Researcher: The target is the phage gp6-like head-tail connector protein from Sediminispirochaeta smaragdinae: MNNLTTWEAVKKRLDLEESQENEAESLIAVASRRAETYTSRKLSADDHVVILSGTGSRTLQLPQYPILSVTGVWFDTYGVFDTGTELTEYTRDDETGRLFRRSCWVRGFRNIKVSYRAGYEEGSIPEDLEESVIQLVGYWLGSQGISWLDKGNALSGEYQTMYVGVMDLPFQVRNVWDAYREVSV

The starting binder is a nanobody, with both chains numbered sequentially: QVQLVESGGGLVQAGGSLRLSCTASGYDFRYVRMAWYRQAPGKERELVAAINIFGKIRYADSVKGRFTISRDNTKNTVSLQMDSLKPEDTAVYYCNAKGFDFSKGGFFEFWGQGTQVTVSS

The predicted pose of the binder on its target:
Amino acid sequence: MNNLTTWEAVKKRLDLEESQENEAESLIAVASRRAETYTSRKLSADDHVVILSGTGSRTLQLPQYPILSVTGVWFDTYGVFDTGTELTEYTRDDETGRLFRRSCWVRGFRNIKVSYRAGYEEGSIPEDLEESVIQLVGYWLGSQGISWLDKGNALSGEYQTMYVGVMDLPFQVRNVWDAYREVSV
Amino acid sequence: QVQLVESGGGLVQAGGSLRLSCTASGYDFRYVRMAWYRQAPGKERELVAAINIFGKIRYADSVKGRFTISRDNTKNTVSLQMDSLKPEDTAVYYCNAKGFDFSKGGFFEFWGQGTQVTVSS
């Protein structure tokens, strides 16, 4: 599972001990998923396959961005894609996740398939986004009263996921994540 | 600045009860883990009870069933109700707060000055 930070980064930033690795890794995963839910984006880089409806215009919006690479774009009137036609005439605006095609995207229902990679790679996570995730992990660790070594009294990973997955986010984290929310225009 | 002020200690007969209170100021009480520790003469300080920001409570084995920790976020207080007290409970009791400071990006810990509890046989 791709996360928005690493144990090594969290350990260094928060001055944690090696014995805290398993708990911290669990919280890193939960915080990364909370960021993705909050922003309505798959922020960590991943491979995606999406079937979209052609717009009849020159632009096609991918649901995930920034675009890292496009494996292929295919058209099939019937949306089956067993033998669909690969489309190669387009350019991409990686930061906004848009594909531009001078001959327009044929209007239709679920007639365009895109296979692509998008999001932030581990070494390219924006600094403010990564710091916000690290600080959220620190907040959860400190708020549980872990000294920060009192592992015997920590909630189990699954139980911790339930608590931290539903509790309110600190405003310091929300302020950063607001800048990464998907904007509908 | 964070301040922790304990009250409620004193002398009590074995089998009796005391209620300790700790008032926190200088920080948002909702976002800190609060705890009671105690230190008997010649012994190391030990955890007695803790309550985290989620309301999860933890007790030392020696006090389970006799002590009850609670917090009141509207008064910024944490309390320790101590029932069925034993001479072995004689110690200085310390209020403790632990949390994370977003402005510094790091952990913090504060201690109260302590309050004496003496349980006579």

Modeller: All structures and binding effects here come from computer prediction, not laboratory measurement.

Researcher: Take R33P/F100M/F108M. The binder's R33, in CDR1, touches target Q144 and hydrogen-bonds to the G145 backbone. In CDR3, F100 lies against target L14, Q135, G138 and Y139, while F108 grazes W148. Does the variant bind more or less avidly?

Modeller: Far less avidly, the prediction says, with no reliable placement on the target. Proline cannot keep arginine's hydrogen bond and methionine lacks a flat ring, so several losses may contribute.

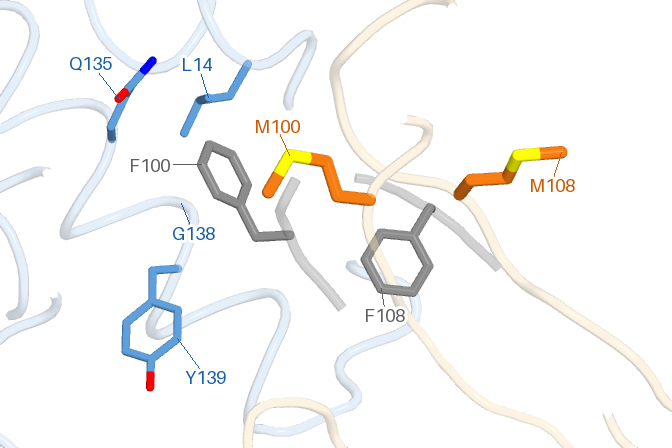
F100M and F108M laid onto the parent's pose near target L14, Q135, G138 and Y139, with old side chains gray, new ones orange and target residues blue. In every panel, a dashed line is a polar contact in that particular model; only those that persist from model to model count as bonds in the text.

Researcher: In CDR2, F54 contacts target Q144, Y163 and M167. K104, in CDR3, brushes target R13. After F54W/F100Q/K104D, how well does the binder bind?

Modeller: Probably much less well, as no convincing complex is predicted. Both failed variants remove the ring at 100, which makes it a suspect, though neither isolates it.

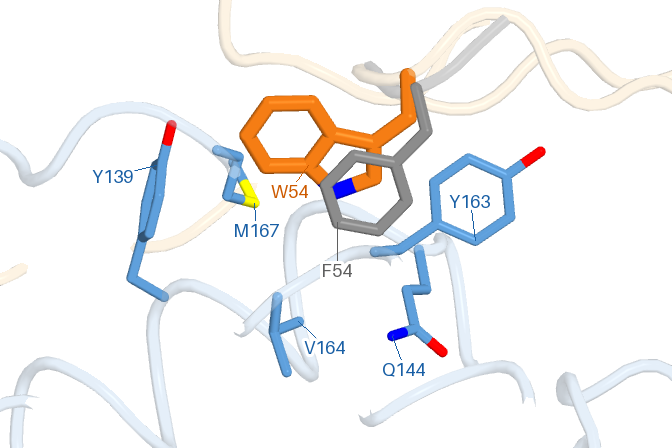
F54W laid onto the parent's pose near target Q144, Y163 and M167.

Researcher: R58, in CDR2, hydrogen-bonds to target N153. Does R33F/R58V/F100Y improve binding?

Modeller: Yes, it is predicted to, and it becomes the parent sequence. Y100 keeps the same four neighbours, and F33 adds target L149 to Q144 and G145. V58 loses the hydrogen bond, as does binder K98 with target S147, but binder N52 and K56 reach Y159 and I53 reaches M167. Broader packing may outweigh the lost bonds.

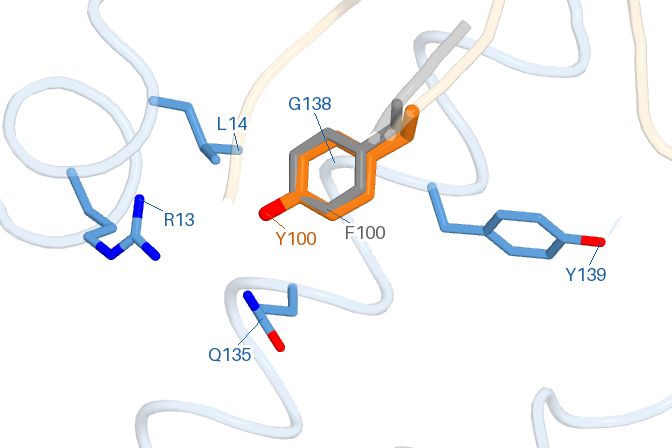
F100Y beside target L14, Q135, G138 and Y139.

Researcher: Besides those F33 and I53 contacts, CDR3's F107 rests on target L16, G138, L141, G142 and W148. Would F33H/I53L/F107E outcompete the parent sequence?

Modeller: No, it is expected to lose badly, with no dependable pose. Glutamate brings a charge to a largely nonpolar patch, a plausible cost, though the other substitutions may contribute.

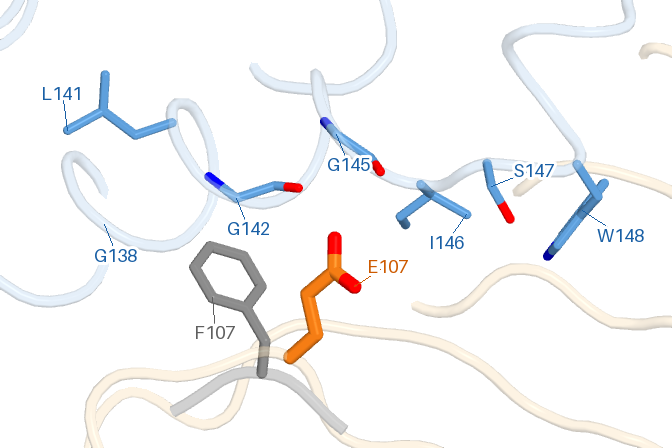
F107E near target G138, L141, G142 and W148.

Researcher: F33 sits against target Q144, G145 and L149, and Y100 against G138 and its neighbours. Would binding be better or worse after F33W/Y100V?

Modeller: Much worse, in a prediction that yields no trustworthy complex. Glycine leaves a helix surface open for a flat ring to cover, and valine may be too short. Tryptophan could also crowd position 33.

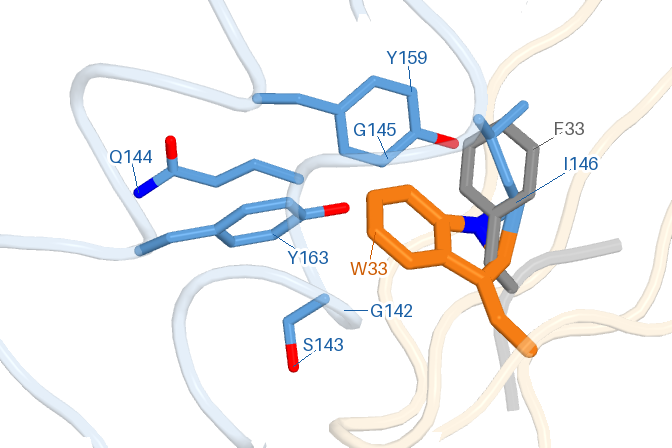
F33W near target Q144, G145 and I146.

Researcher: CDR3's F102 contacts target Q135, Y139, P170, Q172 and V173, with a backbone hydrogen bond to Q135. Does I53Y/Y100H/F102I, which also alters the M167 and G138 contacts, bind more tightly than the parent sequence?

Modeller: No, computed binding is far weaker and the placement is uncertain. Histidine is smaller and more polar than tyrosine, and isoleucine spans less than phenylalanine, so both CDR3 contacts may suffer.

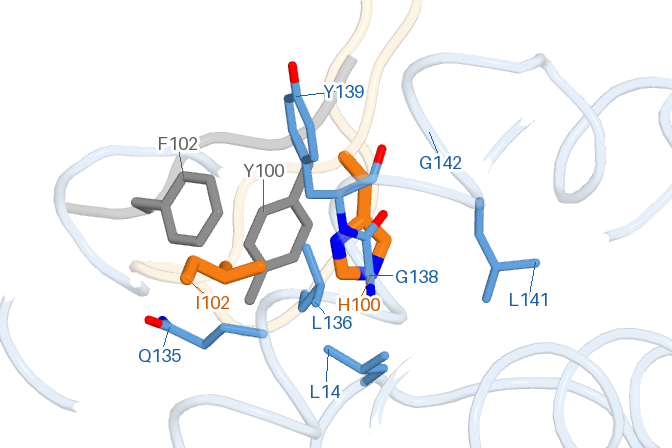
F102I and Y100H laid onto the parent's pose near target Q135, G138 and Y139.

Researcher: CDR1's Y31 touches target Y139 and makes a backbone hydrogen bond to S143. After Y31T/F33W/F107Y, which also changes the rings against G145 and L141, is binding more or less avid?

Modeller: Less avid, the model suggests, and no pose is reliable. Threonine removes a ring, and tyrosine adds a hydroxyl to the nonpolar patch. F33W has now featured in two losses, but never alone.

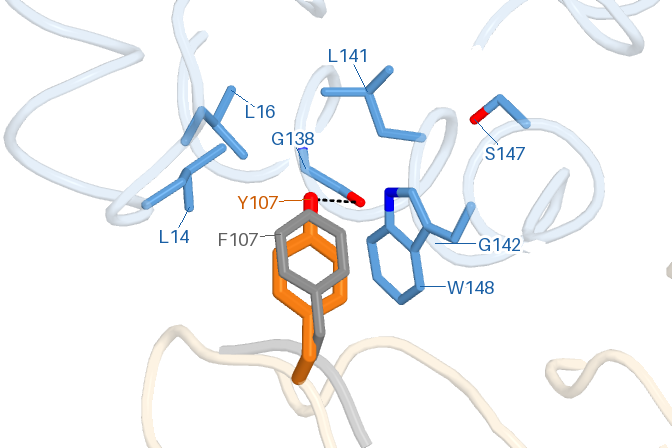
F107Y near target L14, L16, L141 and W148.

Researcher: CDR1's R30 has no consistent target contact, and V58 only skims target N153 and L155. How well does R30S/V58K bind?

Modeller: Probably better, so it becomes the parent sequence. The predicted pose shifts, and K58 lies against target W148, while the contacts from F33 to L149, N52 to Y159 and I53 to M167 disappear. Lysine's long chain may suit tryptophan's face, but R30S could also matter.

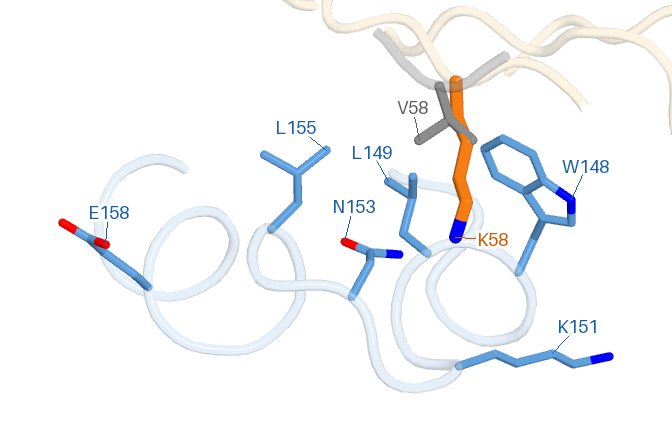
V58K near target W148, N153 and L155.

Researcher: CDR2's Y59 makes no steady contact, while Y100 keeps its packing and now hydrogen-bonds to target Q135. Does Y59P/Y100N improve binding?

Modeller: No, predicted binding is much worse, without a credible pose. Asparagine can hydrogen-bond but cannot cover the same surface, and proline may distort the binder's strand.

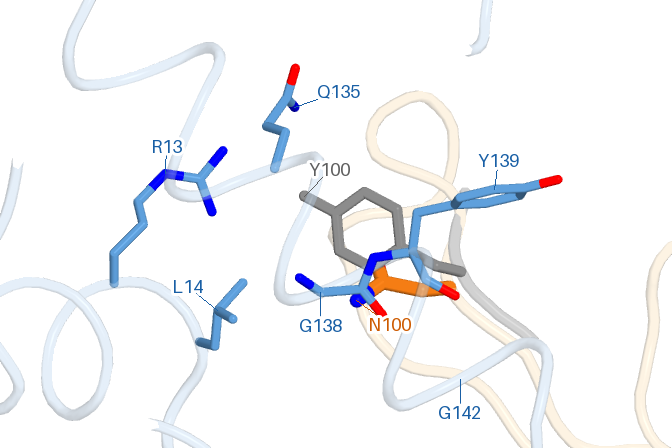
Y100N laid onto the parent's pose near target Q135, G138 and Y139.

Researcher: K56 leans on target Y159, and K58 on W148. Would K56E/K58E outcompete the parent sequence?

Modeller: Plausibly not; they are predicted to be evenly matched, and the parent stays. E56 hydrogen-bonds to target Y159 and Y163, and binder K98 gains L149, but E58 leaves W148 and only brushes A154. Gains and losses may cancel.

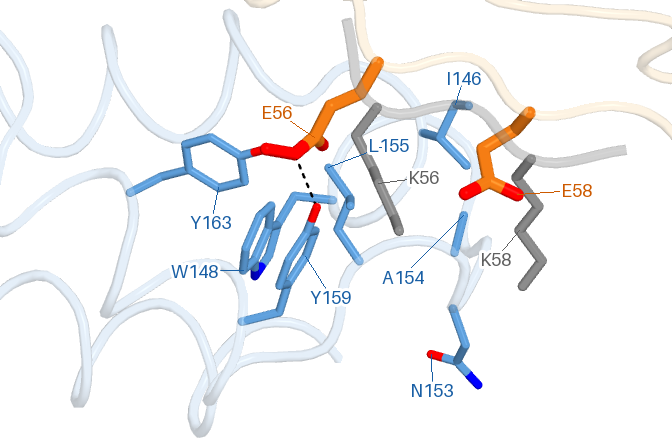
K56E and K58E near target W148, A154, Y159 and Y163.

Researcher: CDR1's D28 and F29 have no lasting target contacts, and K56 still touches Y159. Would binding be better or worse after D28P/F29V/K56E?

Modeller: Better, by prediction, and this is the new parent sequence. E56 rests against target Y163. Binder F33 gains S143, and I53 gains Y139 and a backbone hydrogen bond with S143. P28 and V29 stay off the target, so any contribution is presumably through loop shape. Keeping K58 may help too.

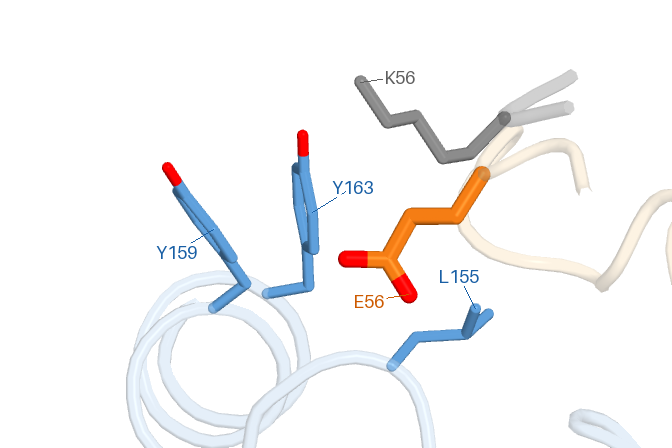
K56E near target Y159 and Y163.

Researcher: Y31 bonds through its backbone to target S143, and CDR3's G99 grazes G142 and S143. Does Y31F/G99N bind more tightly?

Modeller: No, modelled binding is far weaker. N99 hydrogen-bonds to the S143 backbone, but the pose shifts and F31 loses steady contact. Binder L47 gains target L155, while F33 loses S143, F54 loses Q144 and F102 loses its bond to Q135. There may be too little room for a side chain at 99.

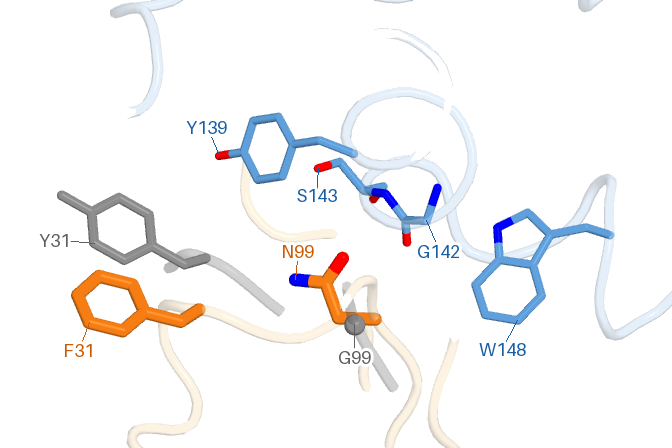
G99N and Y31F near target Y139, G142 and S143.

Researcher: CDR1's V32 brushes target S143, CDR3's G106 has no regular contact, and F107 covers L14, L16, G138, L141 and G142. After V32M/G106K/F107I, is binding more or less avid?

Modeller: More avid, according to the prediction, so this becomes the parent sequence. K106 forms a salt bridge with target D15 and a hydrogen bond to the R13 backbone. I107 keeps L14, G138 and L141, and M32 still only brushes S143. Y100 gains a backbone bond to S143, as Y31 and I53 lose theirs and F33 loses that contact. The charge pair is a plausible contributor, and 107 seems to need nonpolar character more than a ring.

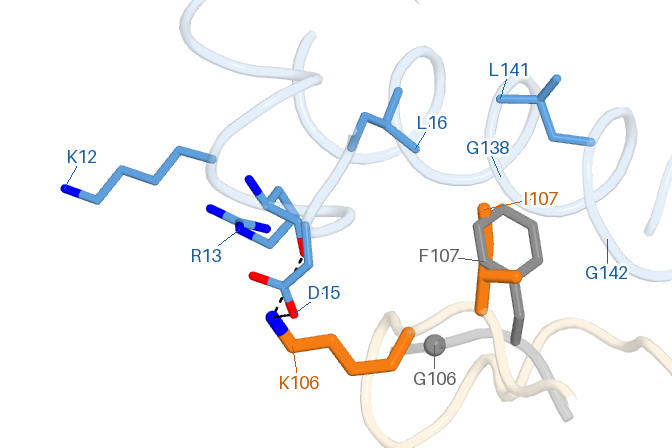
F107I and G106K near target R13, D15, G138 and L141.

Researcher: Y31 now only grazes target S143, CDR2's I51 has no steady contact, and Y100 lies on Q135, G138 and Y139. How well does Y31W/I51L/Y100I bind?

Modeller: Probably far less well, with no secure pose predicted. Isoleucine is nonpolar, so shape may matter at 100 too, although bulky W31 is another candidate.

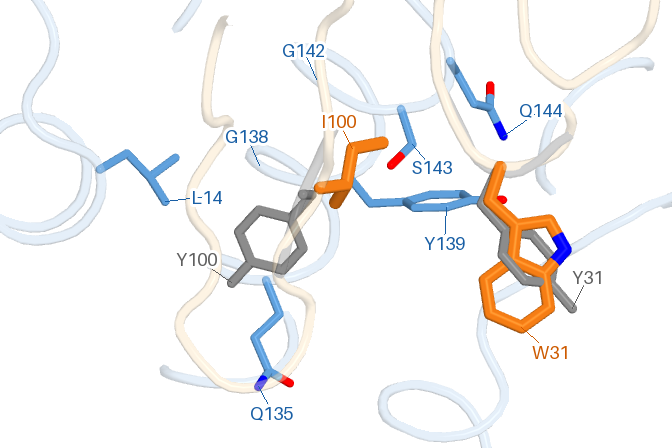
Y100I and Y31W laid onto the parent's pose near target G138, Y139 and S143.

Researcher: CDR2's I57 skims target W148, while K58 lies along it and hydrogen-bonds to its backbone. F102 contacts Q135, Y139, P170 and Q172. Does I57M/K58Y/F102H improve binding?

Modeller: No, it is predicted to be much worse, with no believable placement. Histidine may be too polar beside Y139 and P170, and tyrosine may fit poorly where lysine lay.

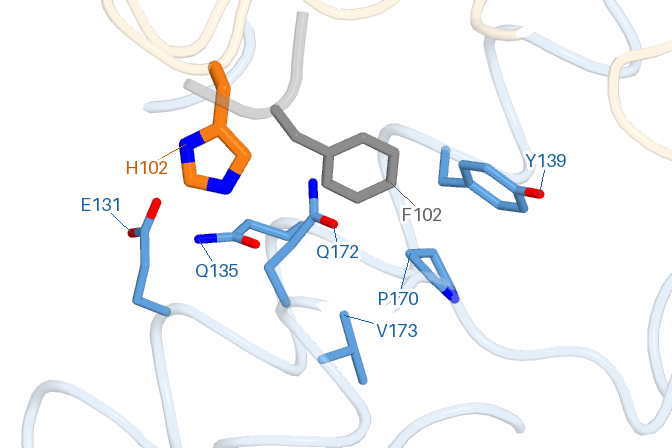
F102H near target Q135, Y139, P170 and Q172.

Researcher: E56 touches target Y163, I57 skims W148, and Y100 lies against G138. Would E56F/I57T/Y100F outcompete the parent sequence?

Modeller: Plausibly not; the prediction is about level, so the parent stays. F56 contacts target M162, and T57 has no steady contact. F100 keeps tyrosine's contacts and adds L14, while backbone bonds form from F102 to Q135 and from K104 and G105 to R13. The hydroxyl at 100 appears dispensable.

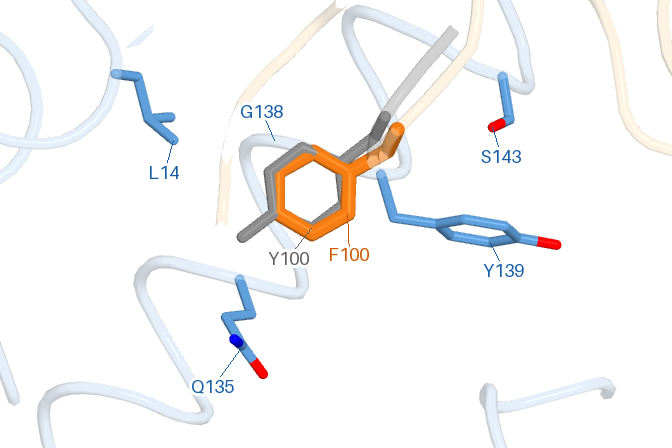
Y100F beside target L14, Q135, G138, Y139 and S143.

Researcher: Which design is best overall?

Modeller: The one carrying D28P/F29V/R30S/V32M/R33F/K56E/R58K/F100Y/G106K/F107I is predicted to bind far better than the start, with moderate confidence in its interface: QVQLVESGGGLVQAGGSLRLSCTASGYPVSYMFMAWYRQAPGKERELVAAINIFGEIKYADSVKGRFTISRDNTKNTVSLQMDSLKPEDTAVYYCNAKGYDFSKGKIFEFWGQGTQVTVSS

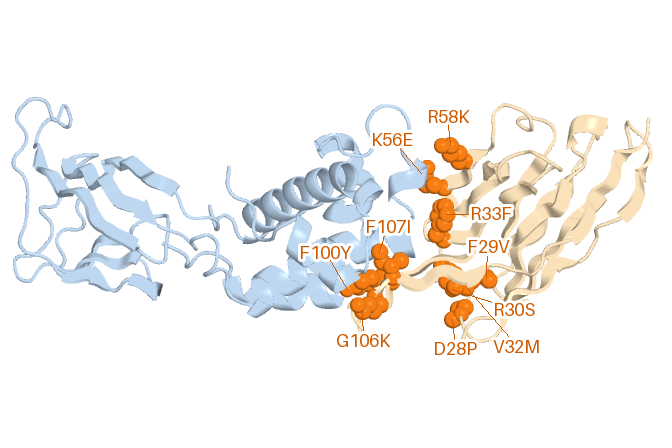
The final complex, with the target pale blue, the binder pale orange and side chains that differ from the start as orange spheres.

Researcher: What does this target want from a binder?

Modeller: The predictions favor a CDR3 that covers the helix bearing target Q135, G138 and Y139. That means tyrosine or phenylalanine at binder position 100, phenylalanine at 102, and isoleucine or phenylalanine at 107, against target L14 and L141. Lysine at 106 can pair with target D15.

Around target S143 to W148, they favor F33, N52, I53 and F54 for packing, and K58 against W148. Position 56 tolerates varied side chains.

They disfavor other residues tried at 100 and 102, polar groups at 107, tryptophan at 33 and replacing G99. Every variant combines substitutions, so these preferences are inferences, and the recurring pattern at 100 is the best supported.